Q: The target is a Sphingomonas nucleotidyltransferase family protein, or possibly one domain of it: MRTAPGLTLSHRAALARVAHILGAARSPWWVIAGAAVALHGVPGTMVDDTDVLIDADDFGLVTAVPEVWSLDPGHSDHFRSARYAVAVLADIHVEFMAGLTVRQRGDWVPVVPRSREAVRLAGGTVFIPDRIDLAEMLTLFDRPKDVRRAAQLRGMAGG

The starting binder is a nanobody, numbered sequentially: QVQLVESGGGLVQPRGSLRLSCAASGFTLIGYTVSWYRQAPGKEREMVSTIVGSDGRTNYSDSVKGRFTISRDNAKNTVYLHMNSLKPEDTAVYYCNAKRFLDSPWGQGTQVTVSS

Predicted structure:
Amino acid sequence: MRTAPGLTLSHRAALARVAHILGAARSPWWVIAGAAVALHGVPGTMVDDTDVLIDADDFGLVTAVPEVWSLDPGHSDHFRSARYAVAVLADIHVEFMAGLTVRQRGDWVPVVPRSREAVRLAGGTVFIPDRIDLAEMLTLFDRPKDVRRAAQLRGMAGG
Amino acid sequence: QVQLVESGGGLVQPRGSLRLSCAASGFTLIGYTVSWYRQAPGKEREMVSTIVGSDGRTNYSDSVKGRFTISRDNAKNTVYLHMNSLKPEDTAVYYCNAKRFLDSPWGQGTQVTVSS
């Protein structure tokens, strides 16, 4: 069973709630971005939220939760998703997204993890992209924080 | 040019009140989830209150429930934190954060000091 040092008790409780909400999911889902970096054990990762990528067909599991607000679609200058919902779980802002794309050189590129690691926590199991897949995803996101985090993930293997 | 600016902090006596403002420029807060966080010296930053999206659902940490109220004025592109019944334990730098879909700008913070 993996311990995720650097995550607060509130964050671990939020991840347990996510695992419970998505317990009946029929398709793969992932915690991504900063929380996934912390779950890989990157030291000093400051994480204020949790980003969760799910299949659109499972989105009903999320919208059925009273704490959840559907805000479809997700849209910014850099990211889009077909489905988007938010909740505050255990004092942690959680984003649920389906059909996520990111802007690359004028095109919208799907964000689809190519791997899946189970992370067993005291309150349940969550899933993350493997270390290299997550680093590649963050490189695709290409924000300053993503570039730093991708380098940290890649450096762990060279250790 | 995208900014969040907090204001309204200051020195206040116990049981006093303050209103903090979080004003956005260079983007509209409509559709953002806006949270107030606070950090006291030597402590971890903690969530205080959140107002979610355009529909205005609110959440509060247990430490502030019943004393603090978060609200949004879309015409002024501003989110407020109304703080009542202030305690010395509320002393902290208060930060505003706006989240929309993986984007998460932060303000610079405003100091609230409640004299003991």
């Amino acid at each position: 069973m993996r311990t995720a040092p650097g995550l607060t008790l509130s964050h671990r409780a939020a991840l347990a709630r996510v695992a419970h909400i998505l317990g009946a999911a029929r398709s793969p889902w992932w915690v991504i971005a900063g929380a996934a970096v912390a779950l890989h054990g990157v030291p000093g990762t400051m994480v204020d939220d949790t980003d969760v990528l799910i299949d659109a067909d499972d989105f009903g599991l999320v919208t059925a939760v009273p704490e959840v607000w559907s805000l479809d679609p997700g849209h910014s200058d850099h990211f889009r998703s077909a489905r988007y919902a938010v909740a505050v779980l255990a004092d942690i802002h959680v984003e649920f997204m389906a059909g996520l794309t990111v802007r690359q050189r004028g095109d919208w590129v799907p964000v689809v993890p190519r791997s899946r690691e189970a992370v067993r926590l005291a309150g349940g199991t969550v899933f993350i992209p493997d270390r290299i897949d997550l680093a590649e995803m963050l490189t695709l996101f290409d924000r300053p924080k993503d570039v730093r985090r991708a380098a940290q993930l890649r450096g762990m293997a060279g250790g | 040019q995208v900014q969040l600016v907090e204001s309204g902090g200051g020195l206040v006596q116990p049981r006093g009140s303050l209103r903090l403002s979080c004003a956005a420029s260079g983007f509209t807060l409509i559709g953002y989830t806006v949270s107030w966080y606070r950090q006291a010296p030597g402590k971890e930053r903690e969530m205080v209150s959140t107002i979610v999206g355009s529909d205005g659902r609110t959440n509060y940490s247990d430490s502030v429930k019943g004393r603090f109220t978060i609200s949004r004025d879309n015409a002024k592109n501003t989110v407020y934190l109304h703080m009542n019944s202030l305690k010395p334990e509320d002393t902290a730098v208060y930060y505003c954060n706006a989240k929309r879909f993986l984007d998460s700008p932060w303000g610079q913070g405003t100091q609230v000091t409640v004299s003991s």

Where do they meet?

A: The binder's CDR3 lies against the target's strand residues F79, Y84, E95 and M97, near the acidic D49 and D51. CDR2 meets the target's W69 and V88, CDR1 its H93, and the framework its D48 and D91. All structures and binding outcomes here are computed, not measured.

Q: Swaps are always in the binder, and the residues they touch are the target's. How does V52→Y + L102→M fare? V52 in CDR2 rests on W69; L102 in CDR3 packs against D51, F79, M97 and L100.

A: The pair is predicted to weaken binding, so the start remains the reference. Y52 leaves W69, and M102 gives up D51 and L100. Either loss of packing could be responsible.

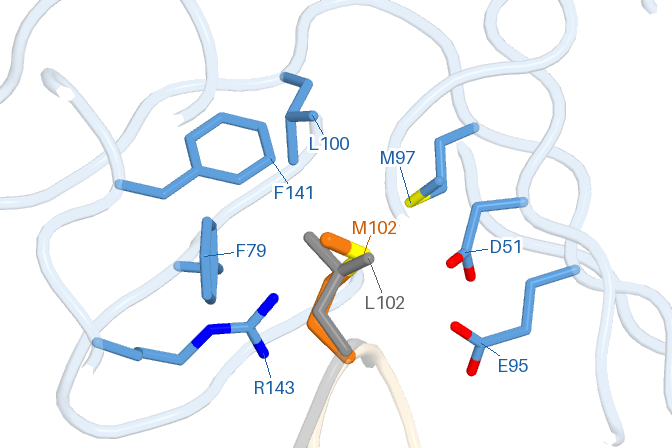
L102→M among the target's D51, F79, M97 and L100, with the old side chain gray, the new one orange and target residues blue. Throughout, dashed lines are the polar contacts of just the one model drawn; a bond that most other predictions lack is treated as absent in the text.

Q: What about N59→F + L102→N? N59 in CDR2 touches V88, and L102 sits in that largely hydrophobic pocket.

A: Predicted binding is about unchanged, and the reference stays. F59 keeps V88, while N102 packs only against F79. The binder gains contacts elsewhere, including a salt bridge from its K99 to E95, which may compensate.

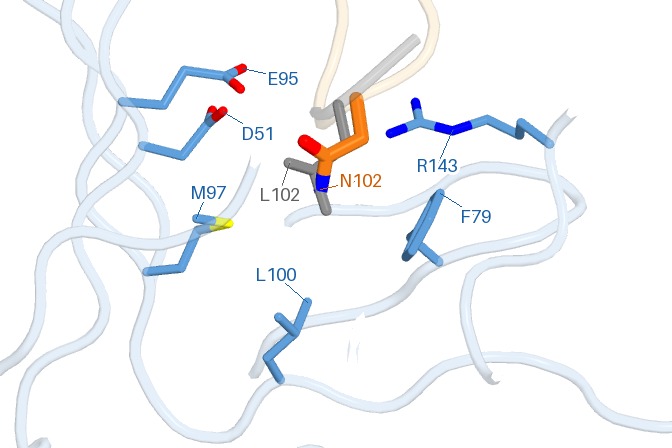
L102→N beside the target's F79, M97 and L100.

Q: And D55→I + N59→V, both in CDR2? D55 only grazes W69, and N59 touches V88.

A: This design is predicted to strengthen binding and becomes the reference. I55 packs against W69 and L71, and V59 against W69 and V88. Nonpolar side chains probably suit this greasy patch better than polar ones, which must shed water to cover it.

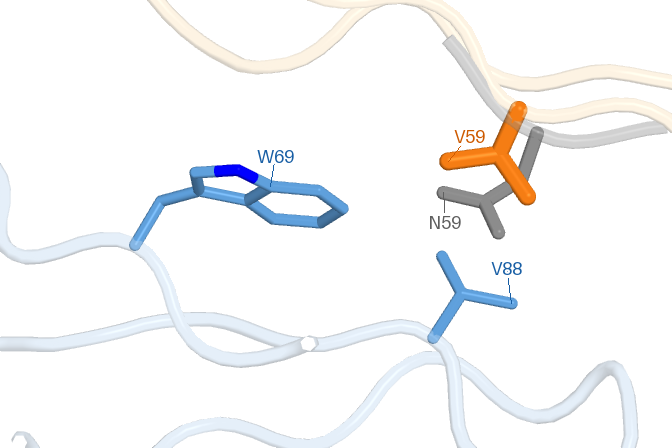
N59→V with the target's W69 and V88.

Q: What does R100→Y do? In CDR3, R100 barely reaches H75, Y84 and E95.

A: It is predicted to strengthen binding, and is carried forward. Y100 packs against Y84 and hydrogen bonds to the backbone of H75. A ring likely settles on this surface better than a flexible, charged chain.

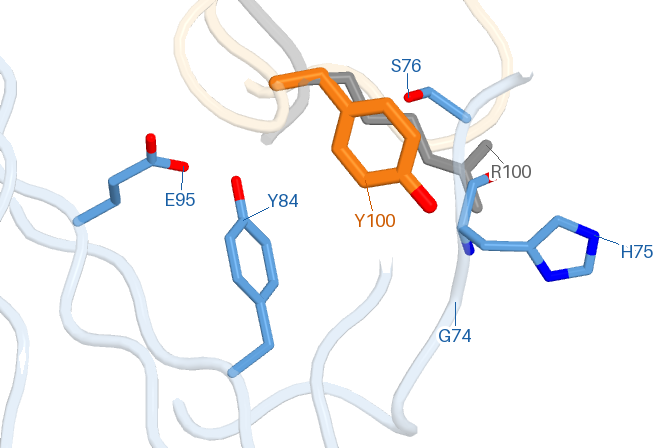
R100→Y near the target's H75, Y84 and E95.

Q: How about T33→Y + L102→V? T33 in CDR1 now just brushes V86 and H93, while L102 packs against D51, F79, M97 and F141.

A: Together they are predicted to weaken binding greatly, and are dropped. Y33 reaches W69, V86 to V88 and H93, but the binder shifts and V102 packs only against F79. The ring may push the binder out of place, or valine may be too short for the pocket.

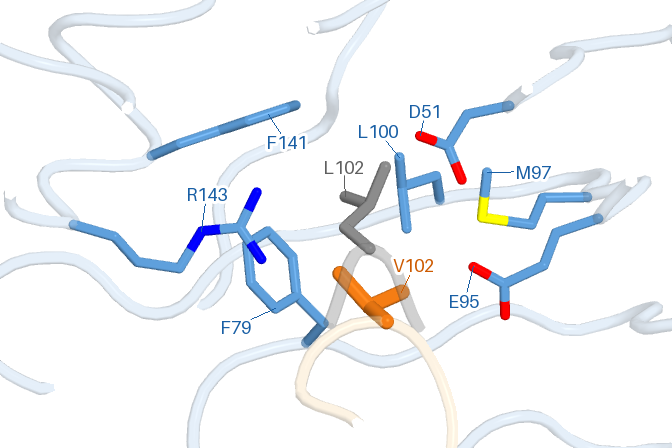
L102→V among the target's D51, F79, M97 and F141.

Q: And L102→K alone, replacing the leucine that lies against F79, M97 and F141?

A: Lysine is predicted to weaken binding, so leucine stays. K102 forms a salt bridge with D51, but loses M97 and F141 and sits near the positive R143. The bridge apparently cannot repay that repulsion and lost packing.

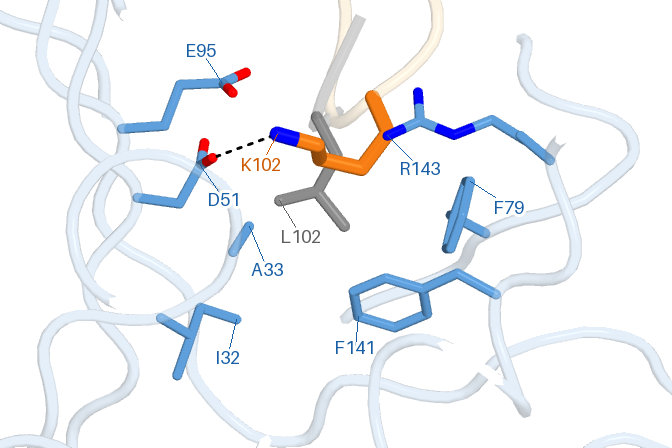
L102→K with the target's D51, F79 and R143.

Q: What of Y100→V + L102→D? Y100 touches H75 and Y84, and L102 occupies the pocket by F79.

A: These too are predicted to weaken binding and are set aside. V100 keeps Y84 but not the H75 hydrogen bond. D102 pairs with R143 and K145, yet lies near the acidic D49, D51 and D146. Amid such mixed charges, either sign probably meets repulsion.

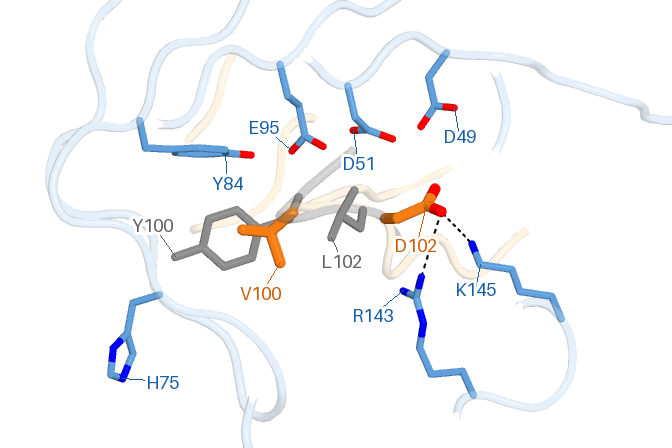
Y100→V + L102→D near the target's D49, D51, Y84, R143 and K145.

Q: What happens with S35→H + K99→H? S35 in CDR1 hydrogen bonds to H93, and K99 in CDR3 forms salt bridges with D49, D51 and E95.

A: Little changes in predicted binding, and the reference holds. H35 keeps the bond to H93, while H99 trades the salt bridges for a hydrogen bond to D49. Exposed salt bridges may be worth little here, or H35 may offset their loss.

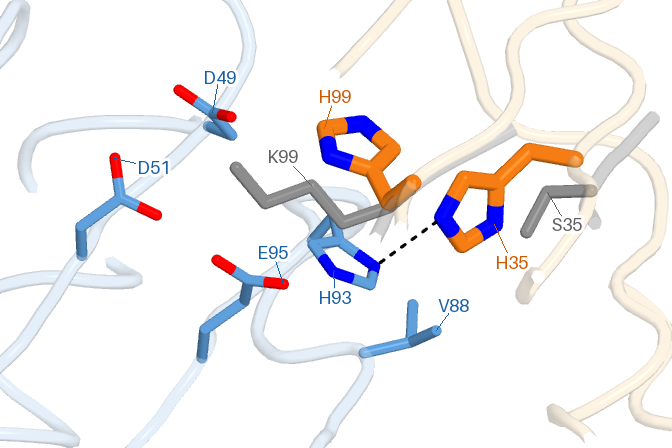
S35→H + K99→H with the target's D49, D51, H93 and E95.

Q: And N97→D, at the base of CDR3, where N97 hardly touches H93?

A: That swap is predicted to weaken binding and is not kept. D97 puts a negative charge near D48, so repulsion is the likely cause.

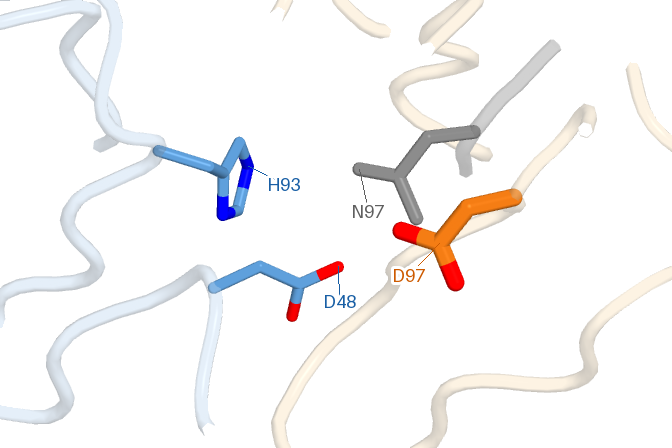
N97→D near the target's D48 and H93.

Q: How does F101→Y compare? F101 in CDR3 lies against G74, H75, F79 to S81, Y84 and M97, and its backbone bonds to Y84 and E95.

A: It is predicted to leave binding much the same, so the reference stands. Y101 adds a hydrogen bond to S81 but loses G74 and H75, perhaps an even trade.

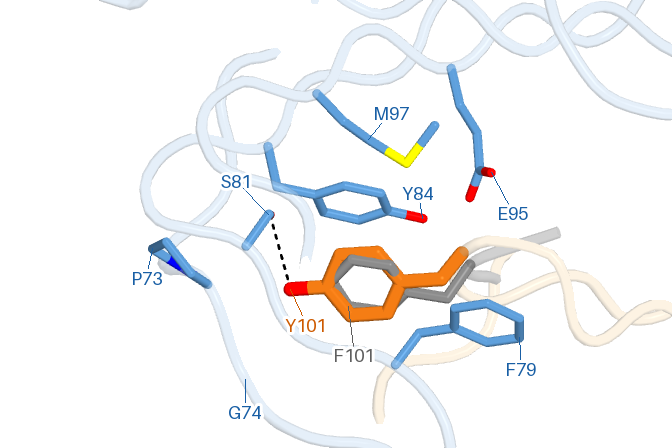
F101→Y among the target's G74, F79, S81 and Y84.

Q: What about K99→H + S104→N? K99 has its salt bridges, and S104 in CDR3 skims D49.

A: The combination is predicted to weaken binding and is discarded, although N104 hydrogen bonds to D49 and K145. H99 again loses the salt bridges, but its earlier pairing was neutral, so it cannot simply take the blame.

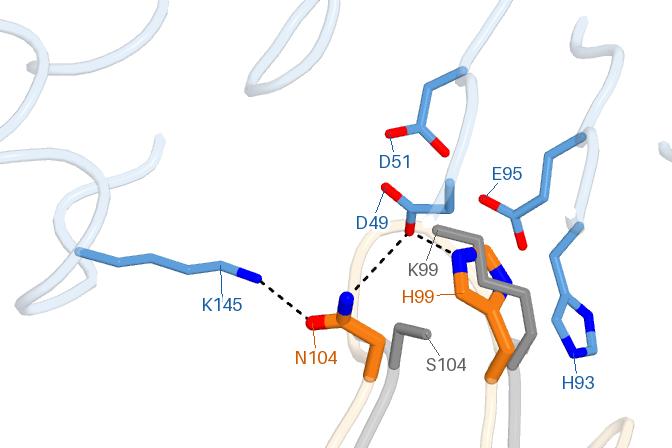
K99→H + S104→N with the target's D49, D51, E95 and K145.

Q: And I55→T + Y100→L? I55 covers W69 and L71; Y100 touches H75 and Y84.

A: Predicted binding holds roughly level, as does the reference. T55 barely reaches L71, and the new leucine keeps only Y84. Small gains elsewhere, such as the binder's V59 returning to V88, may balance this.

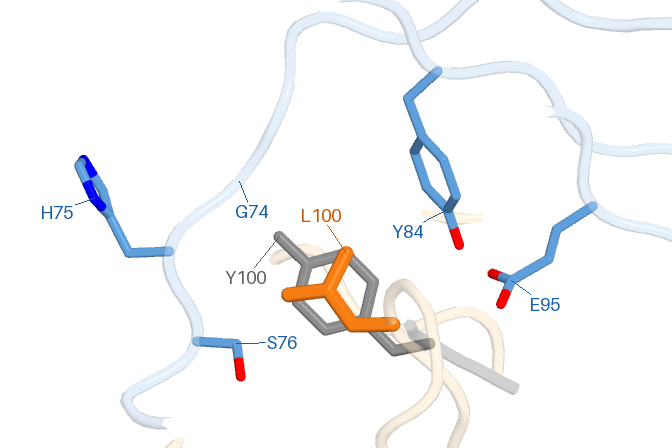
Y100→L near the target's H75 and Y84.

Q: What does V52→M do, where valine rests on W69?

A: Methionine is predicted to weaken binding, so valine remains. M52 keeps W69 and adds V86, A87 and V88, but the binder's F101 loses G74 and its W106 loses a hydrogen bond to D48. The extra bulk may disturb the fit elsewhere.

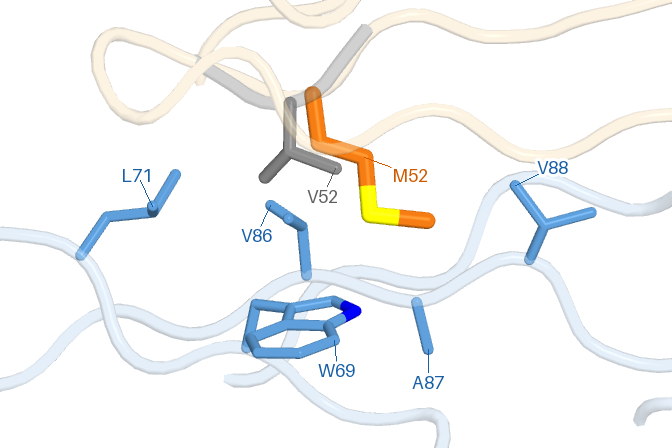
V52→M with the target's W69, V86, A87 and V88.

Q: How about Y100→I + F101→V? Both rings touch H75 and Y84, and F101 also spans G74, F79 to S81 and M97.

A: This pair is predicted to strengthen binding, giving a new reference. I100 keeps Y84, while V101 loses H75 and M97 but retains its other packing and backbone bonds. The contacts do not explain the gain. Beta-branched residues favor an extended backbone, which might help this stretch pair with the target's strands.

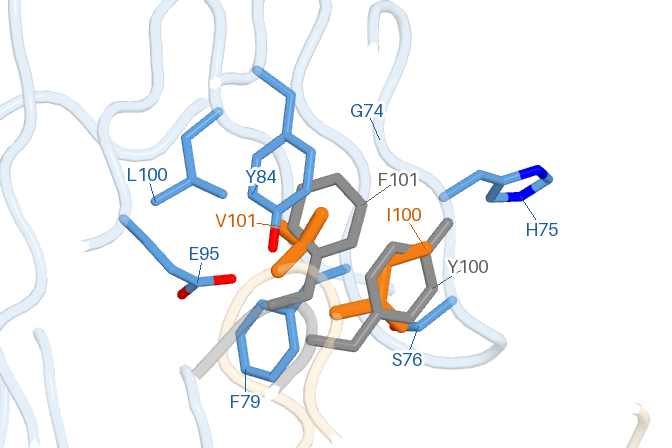
Y100→I + F101→V near the target's G74, F79, Y84 and E95.

Q: And I100→R + L102→F? I100 rests on Y84, and L102 on D51, F79, M97, F141 and the target's L100.

A: No clear change in binding is predicted, so neither is adopted. R100 leaves Y84 for a salt bridge with D72, while F102 keeps the pocket contacts and adds I32 and A33. The pocket seems to have room for a ring, though the swaps could offset each other.

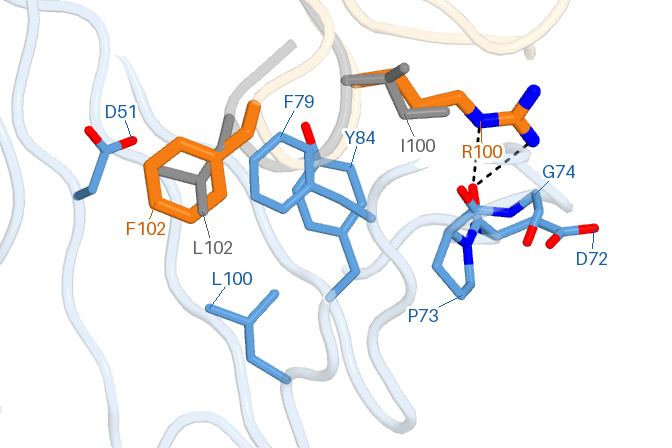
I100→R + L102→F with the target's D72, F79, Y84 and L100.

Q: What about I55→D + V59→N, restoring the starting residues? I55 lies on W69 and L71, and V59 on V88.

A: Reverting is predicted to weaken binding sharply, and the reference is kept. Neither polar residue holds a steady contact, which supports the idea that this patch needs nonpolar cover.

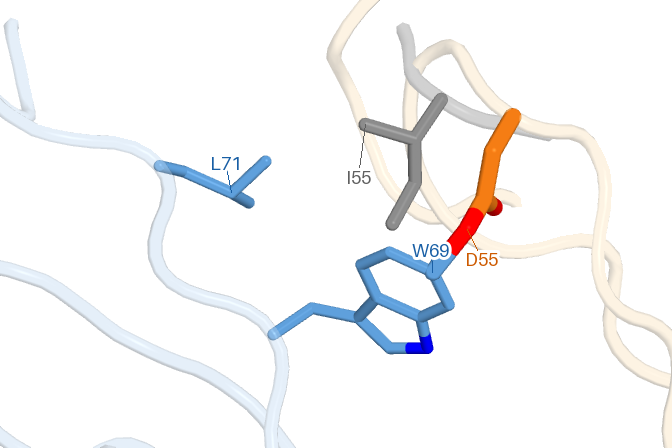
I55→D beside the target's W69 and L71.

Q: And T33→D, where threonine packs against H93?

A: This design is predicted to weaken binding greatly and is dropped. D33 barely meets V86 and H93, the binder shifts, and its framework loses hold of D48 and T8. A charge beside this largely nonpolar strand is probably costly.

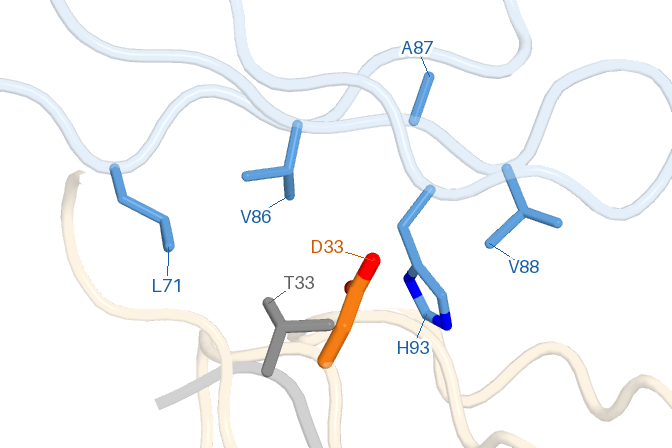
T33→D near the target's V86, V88 and H93.

Q: Which design is best overall?

A: The one carrying D55→I + N59→V + R100→I + F101→V, predicted with a confident interface to bind far more strongly than the start: QVQLVESGGGLVQPRGSLRLSCAASGFTLIGYTVSWYRQAPGKEREMVSTIVGSIGRTVYSDSVKGRFTISRDNAKNTVYLHMNSLKPEDTAVYYCNAKIVLDSPWGQGTQVTVSS

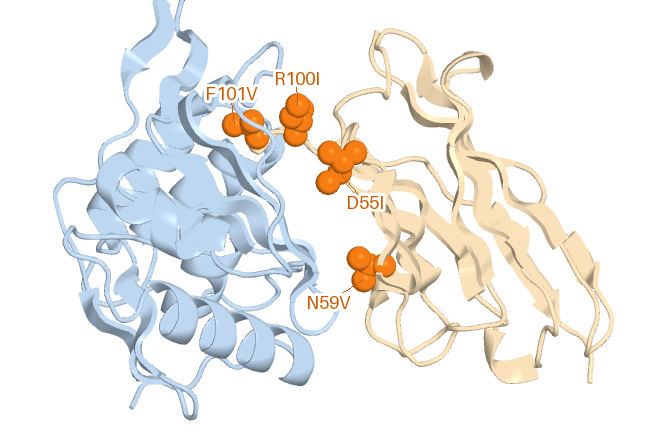
The final complex, with the target pale blue, the binder pale orange and side chains that differ from the start as orange spheres.

Q: What does this target want from a binder?

A: The predictions favor nonpolar cover of the target's W69, L71 and V88, from the binder's V52, I55 and V59. In CDR3 they favor beta-branched I100 and V101 together against the target's Y84, with backbone bonds from 101 and 102 to the target's Y84, E95 and R143. Leucine suits binder position 102, by the target's F79, M97 and F141, and phenylalanine may be tolerated. The binder's K99 complements the target's acidic residues, though it may be replaceable.

They disfavor charge at binder position 102, aspartate at 33 or 97, bulk at 52 and the polar pair D55 and N59. Designs that add contacts or salt bridges are not reliably predicted to bind more strongly.